A tryptophan just ahead of the active-site cysteines was the landmark of this site on thioredoxin, the target of a 68-residue helical minibinder. Every structure and binding outcome here was computed, and none was measured.

Target sequence: MESFKDVISSGQLVLVDFYATWCGPCKTMHPVLLELKQRLGEQIRILKIDVDKYQNTAAEYRIQSVPTLMLFRNGQMLWRQSGALPLNALLQQVQAHL

Starting binder: SRAFFRYMVRKYARYFRLFRRGSLRAADEFYAILRAELARPDLTPGQKEIVQGFLSPFFRARQRLRRA

This is the structural model for those sequences.
Amino acid sequence: MESFKDVISSGQLVLVDFYATWCGPCKTMHPVLLELKQRLGEQIRILKIDVDKYQNTAAEYRIQSVPTLMLFRNGQMLWRQSGALPLNALLQQVQAHL
Amino acid sequence: SRAFFRYMVRKYARYFRLFRRGSLRAADEFYAILRAELARPDLTPGQKEIVQGFLSPFFRARQRLRRA
């Protein structure tokens, strides 16, 4: 089974969505992430992390609200933001790091 | 809906007090309680929103206490 650390340590750009099932605004990210993946294809890997199932990971990255979005490449965090984003804003952030 | 909010505040007042004093144990217990409340089959959609409203700020506060 591929771990969180294995996924974010790849040479591919990884977008992580930290979410919780009780989080209303987190639901708005699903269609945004689907469209982002459709547009960028293999240029992006999208990983969704349930903070209640992966509590140690959420603590390690100091997740204090959901949703929280992060970009990683080669194990390094390139960007993070708390709160939901519309597609255009998220795409601009991702494209800046391609 | 307002009545349910006040019910929640009264019912769990001890946890709010203990949390304000920095008890990580109370924060962990209350977070689990709120998730269990959300799973109750008898909640209306409005009551679920109220429980979710407690979860969001309390998750933030709990995460601060769990950070080492």

The binder's second and third helices met the target's loop residue Trp22, and the third also ran along the target loop from Arg62 to Val66. Each design made substitutions in the incumbent, meaning the best binder so far, and was compared with it.

The first design, p.Leu55Tyr, replaced a helix 3 leucine that rested against target Trp22. It was a poorer predicted binder than the start. No reliable pose emerged, so crowding by the larger ring was only a possible cause.

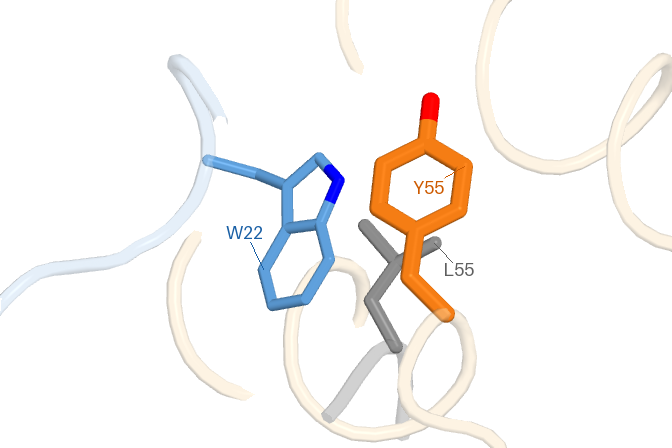
The p.Leu55Tyr variant laid onto the earlier pose beside target Trp22, with the old side chain gray, the new one orange and the target blue. Throughout, dashed lines are the polar contacts of just the one model drawn; a bond that most other predictions lack is treated as absent in the text.

Also on helix 3, p.Phe59Thr exchanged a ring that touched target Trp22, Val51 and the stretch from Ile63 to Val66. This came out behind in the prediction. The binder could not be placed with confidence; threonine was probably too short to span those residues.

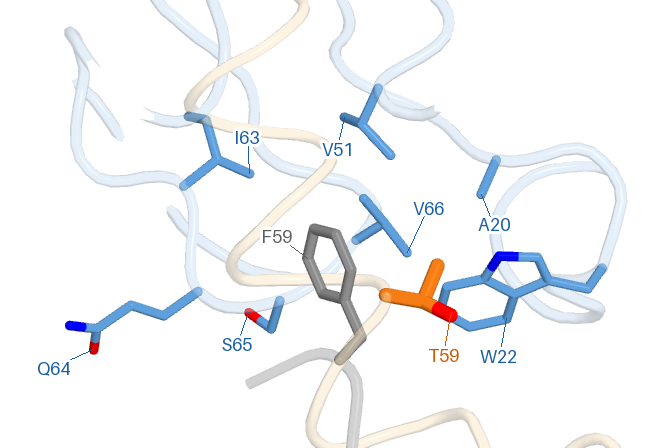
The p.Phe59Thr variant overlaid on the earlier pose, among target Trp22, Val51 and Ile63 to Val66.

On helix 2, p.Leu38Phe altered another leucine lying against target Trp22. The calculation strongly favored it, and it became the incumbent. Phe38 kept that contact, while binder Gln52 gained packing against target Cys23 and a hydrogen bond to the Gly24 backbone. An aromatic ring plausibly fitted the broad indole better.

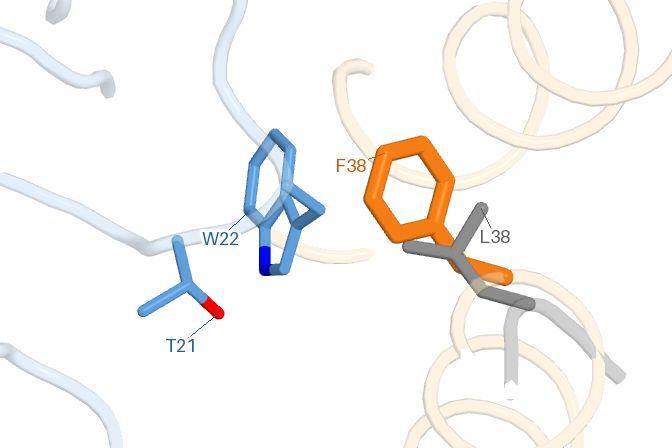
Substitution p.Leu38Phe beside target Thr21 and Trp22.

Next, p.Tyr31Lys was paired with p.Phe59Ser. Tyr31, on helix 2, had packed against and hydrogen-bonded to target Trp22 and Asp52, while Phe59 bridged Trp22 and the neighboring loop. The pair was predicted to destabilize the complex greatly. It gave no dependable pose, and either lost ring could have been responsible.

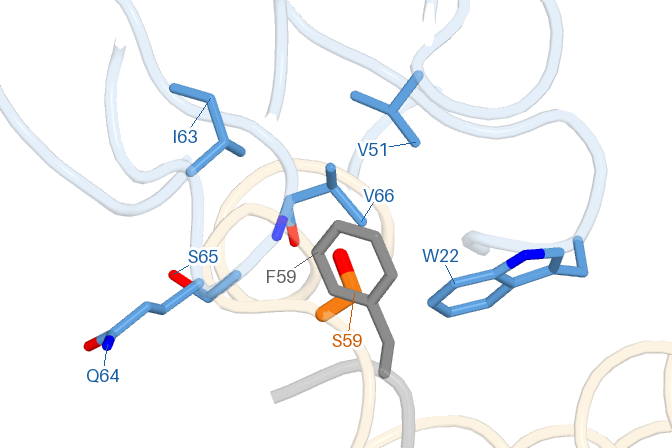
The p.Phe59Ser substitution superposed on the earlier pose, with target Trp22, Val51 and Ile63 to Val66.

With p.Phe59Asn, a small amide took the ring's place between target Trp22 and that loop. The design fell far behind in the prediction. Its placement was uncertain, but a polar group seemed a poor substitute for a broad nonpolar face.

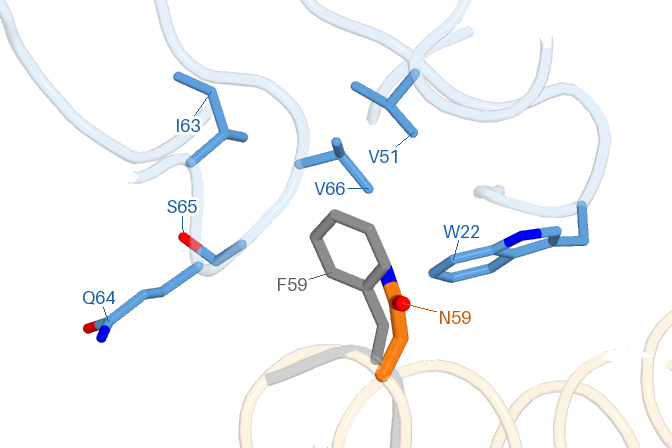
The p.Phe59Asn variant on the earlier pose, near target Trp22, Val51 and Ile63 to Val66.

Another design combined p.Arg35Asn, at a helix 2 residue salt-bridged to target Asp52, with p.Arg60Gly, at a helix 3 residue leaning on target Gln64. It was predicted to bind more weakly. Both new residues only grazed the target, and binder Phe59 lost target Val66, although binder Ser56 settled against Trp22. The missing salt bridge, a helix loosened by glycine, or both might have been the cause.

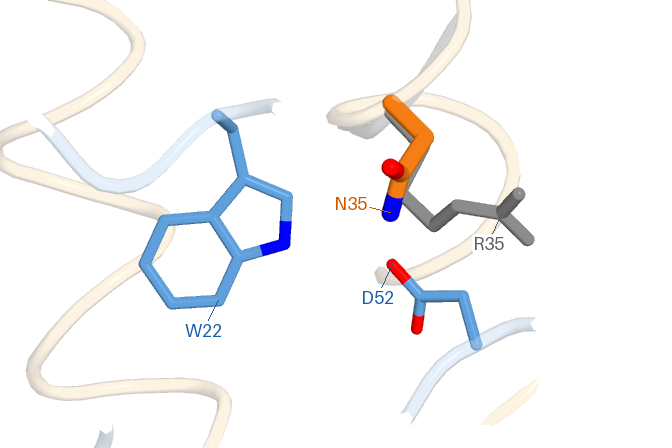
Substitution p.Arg35Asn with target Trp22 and Asp52.

In p.Phe59Ala, the side chain reaching target Trp22, Val51 and the loop became a methyl group. The calculation heavily disfavored it. No trustworthy pose resulted. Since alanine is nonpolar and suits helices, the likely problem was lost packing surface.

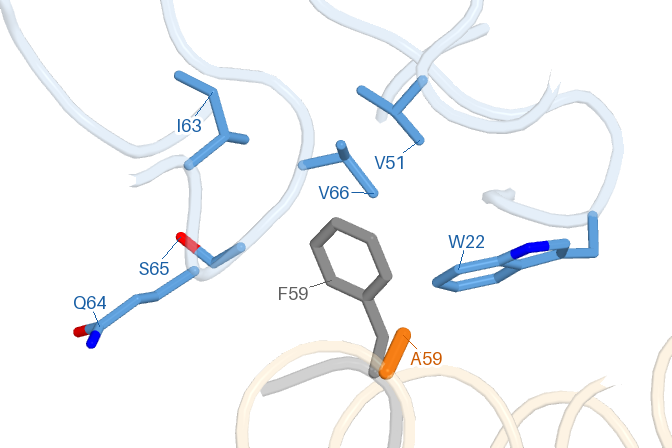
The p.Phe59Ala variant laid over the earlier pose, with target Trp22, Val51 and Ile63 to Val66.

Then p.Gln52Glu came together with p.Phe59His. Gln52, on helix 3, had touched target Trp22, Cys23 and the Gly24 backbone, and Phe59 had occupied its usual patch. This was a much poorer predicted binder. With no reliable pose, the effects of the new charge and the smaller, more polar ring could not be separated.

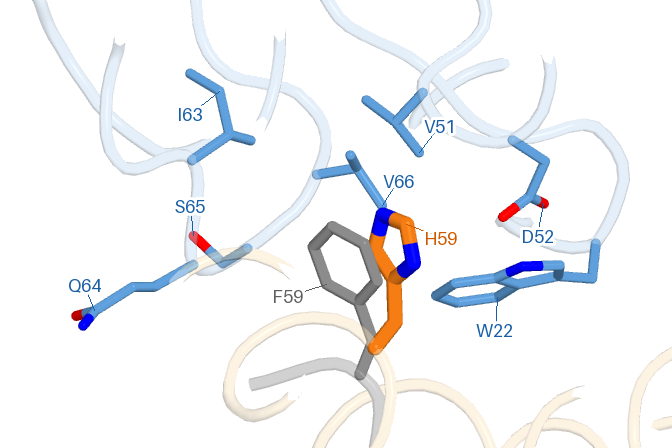
The p.Phe59His substitution on the earlier pose, among target Trp22, Val51, Asp52 and Ile63 to Val66.

Substitution p.Phe59Tyr added a hydroxyl to the ring between target Trp22 and the loop. The prediction was essentially level, so the incumbent stayed. Tyr59 kept the old contacts except target Val66, and binder Arg35 picked up Trp22. The six-membered aromatic ring appeared to be what mattered.

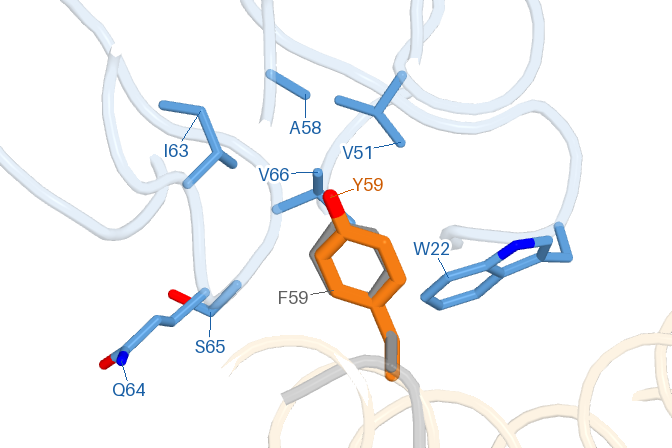
Substitution p.Phe59Tyr amid target Trp22, Val51, Ala58 and Ile63 to Val66.

At a helix 3 serine that only brushed target Trp22, the next design introduced p.Ser56His. It was predicted to bind more tightly and was carried forward alongside Phe38. His56 lay against target Trp22 and Cys23, probably filling space that serine had left open. Binder Gln52 traded its earlier contacts for a hydrogen bond to the Trp22 backbone.

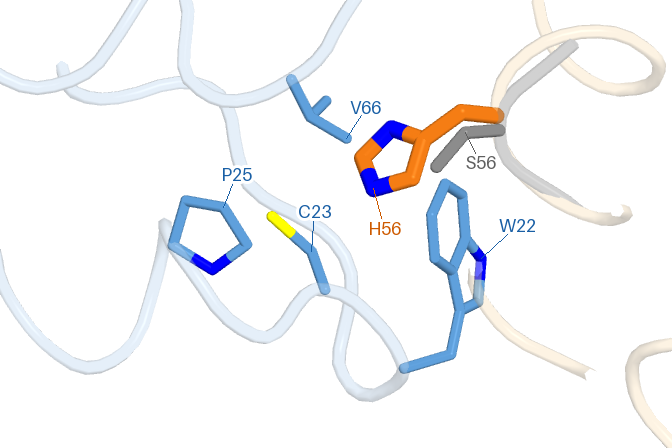
Substitution p.Ser56His next to target Trp22, Cys23, Pro25 and Val66.

Two glutamines changed in p.Gln52Met with p.Gln63Leu. Gln52 had made that backbone bond, while Gln63, further along helix 3, bonded to the backbone of target Ile63 and packed against Ile63 and Gln64. The design came out far behind in the prediction. Met52 hardly reached the target, and Leu63 touched target Ala59 and Ile63. Neither side chain could replace the amide hydrogen bonds, which may have explained the drop.

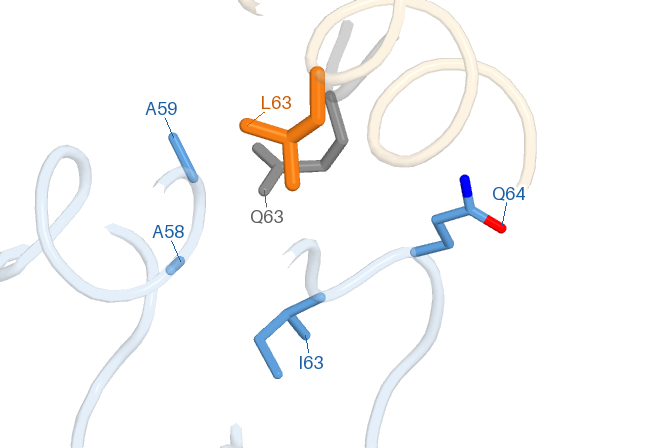
Substitution p.Gln63Leu near target Ala58, Ala59, Ile63 and Gln64.

With p.Phe38Arg, a charged side chain replaced the helix 2 ring on target Trp22. Predicted binding was much weaker. Arg38 still touched Trp22 and even hydrogen-bonded to its backbone, and binder Gln52 returned to its earlier contacts, so the contacts alone did not explain the result. Perhaps burying a flexible cation cost more than the bond repaid.

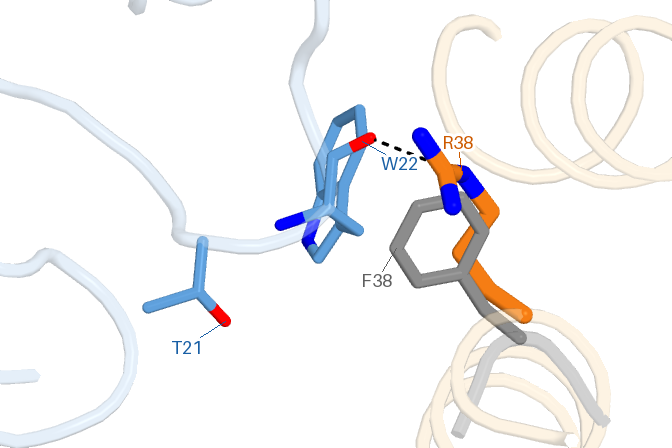
Substitution p.Phe38Arg beside target Thr21 and Trp22.

Substitution p.Gln52Glu then appeared alone, replacing the amide bonded to the target's Trp22 backbone. It came out ahead in the prediction and joined the incumbent. Glu52 packed against target Trp22 and Cys23 and bonded to the Gly24 backbone, plausibly because a carboxylate accepts well from a backbone NH. Binder Gln63 also gained a bond to the backbone of target Ala58. This pointed to His59 as the trouble in the earlier pairing, although that design had lacked His56.

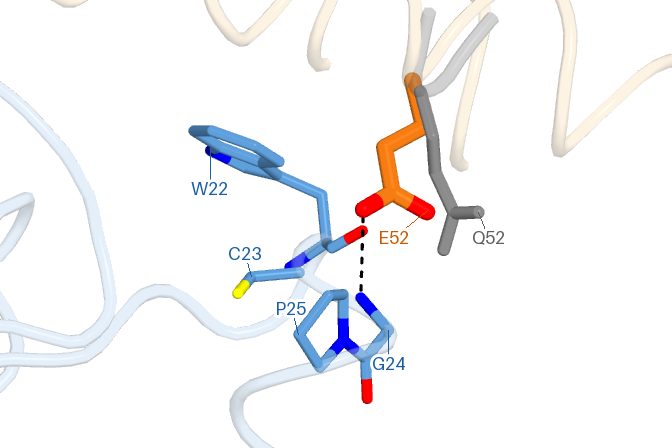
Substitution p.Gln52Glu along target Trp22, Cys23, Gly24 and Pro25.

In p.Ile50Val, a helix 3 residue with no lasting target contact was shortened. The calculation showed no real preference, and Ile50 was retained. Val50 likewise stayed off the target, consistent with a position outside the interface, though binder Arg60 lost its packing against target Gln64.

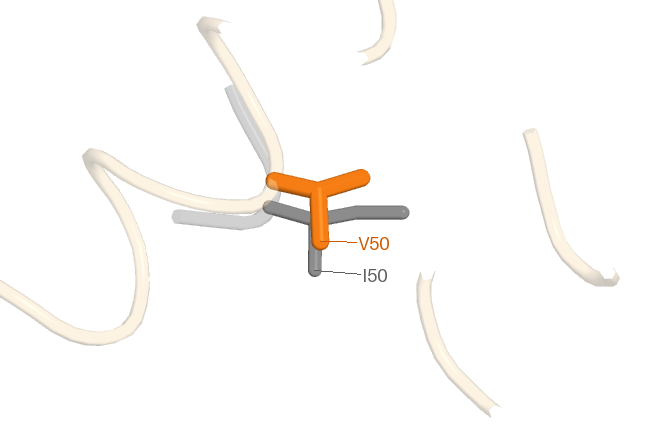
Substitution p.Ile50Val, with no target residue near enough to draw.

A further design joined p.Phe19Val, on helix 1 and without steady target contact, to p.Arg67Ala, at a helix 3 arginine lying against the target's Arg62. The pair was predicted to stabilize the complex, and both were kept. Ala67 scarcely touched that arginine; the binder's own Arg62 gained a hydrogen bond to target Gln55, and Gln63 lost its bond to target Ala58. Relief of charge repulsion was a reasonable explanation, but neither substitution was tested alone.

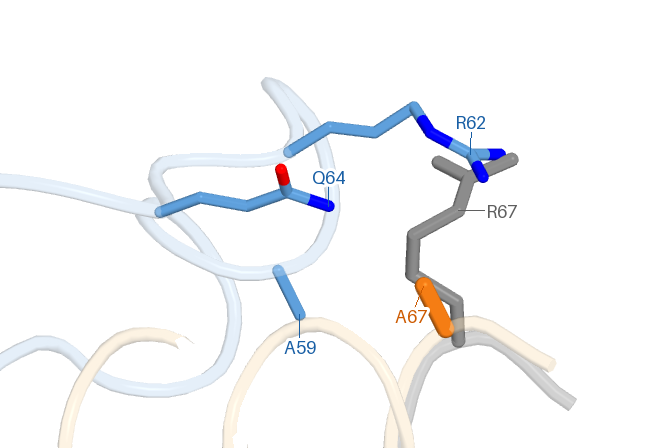
Substitution p.Arg67Ala near target Ala59, Arg62 and Gln64.

On this incumbent, p.Leu55Tyr again replaced the leucine against target Trp22. It was strongly disfavored by the calculation. Tyr55 touched Trp22, but binder Tyr31 and Arg35 stopped packing there, and Arg35 also lost its packing against target Asp52. The bulkier ring seemed to displace helix 2 from the indole.

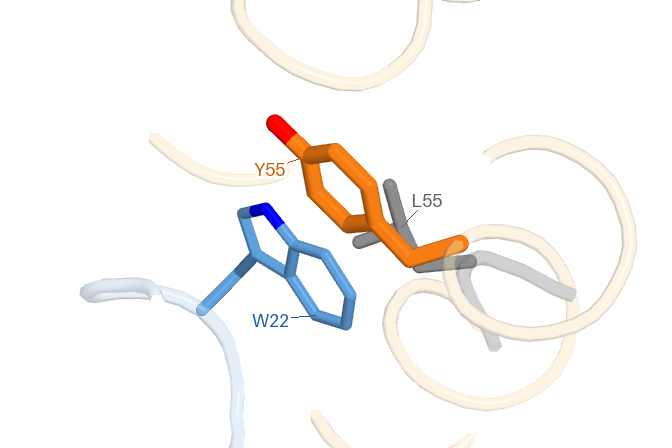
Substitution p.Leu55Tyr against target Trp22.

Substitution p.Glu52Phe swapped out the glutamate that touched target Trp22 and Cys23 and bonded to Gly24. The result was a far poorer predicted binder. Phe52 lay against target Trp22, Cys23 and Pro25 without that bond. Binder His56 gained a bond to the target's Val66 backbone, but Phe59 lost target Ile63 and Arg60 lost target Gln64. Nonpolar bulk apparently could not stand in for a polar anchor.

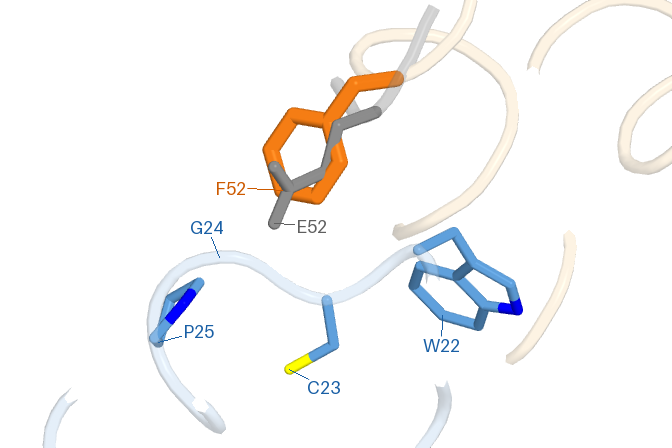
Substitution p.Glu52Phe along target Trp22, Cys23, Gly24 and Pro25.

With p.Phe59Trp, the ring spanning target Trp22, Val51 and the loop was enlarged. The design was predicted to bind more weakly. Trp59 kept the same partners and binder Arg60 bonded to the target's Gln64 backbone, but binder Gln63 lost its hold on target Ile63 and Gln64. The larger ring may have nudged that end of the helix away.

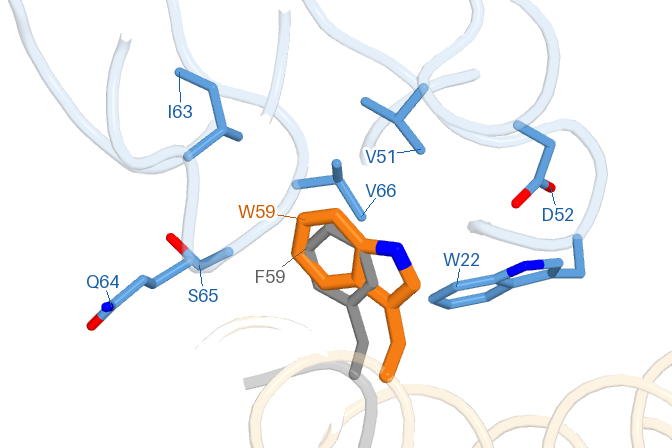
Substitution p.Phe59Trp among target Trp22, Val51, Asp52 and Ile63 to Val66.

The best design overall, a far better predicted binder than the start, carried p.Phe19Val, p.Leu38Phe, p.Gln52Glu, p.Ser56His and p.Arg67Ala, and its interface was modelled with confidence.

Final binder: SRAFFRYMVRKYARYFRLVRRGSLRAADEFYAILRAEFARPDLTPGQKEIVEGFLHPFFRARQRLRAA

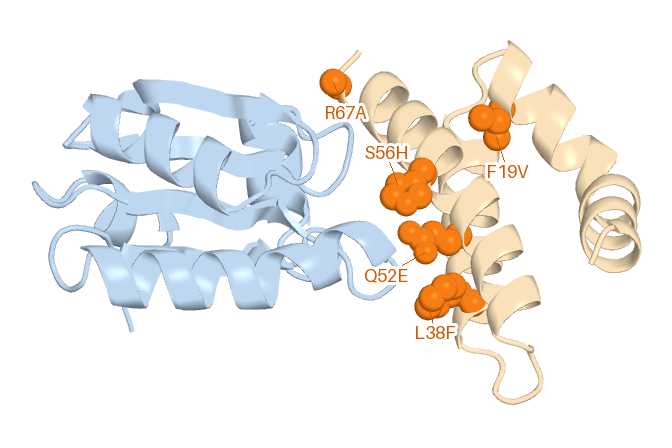
The whole final complex, with the target pale blue, the binder pale orange and side chains that differ from the start as orange spheres.

The predictions favored a binder that enclosed target Trp22 with well-fitted side chains: phenylalanine at 38, leucine at 55, histidine at 56 and, at 59, a phenylalanine or tyrosine that also reached the Ile63 loop. Around that core they favored glutamate at 52 to accept a hydrogen bond from the target backbone. Tyr31 and Arg35 facing target Asp52, Arg60 and Gln63 along the loop, and a small neutral residue at 67 were also preferred, though only on the evidence of paired substitutions. The choices to avoid, by the same calculations, were small or oversized residues at 59, tyrosine at 55, arginine at 38, a bulky nonpolar group at 52 and, probably, positive charge beside the target's Arg62.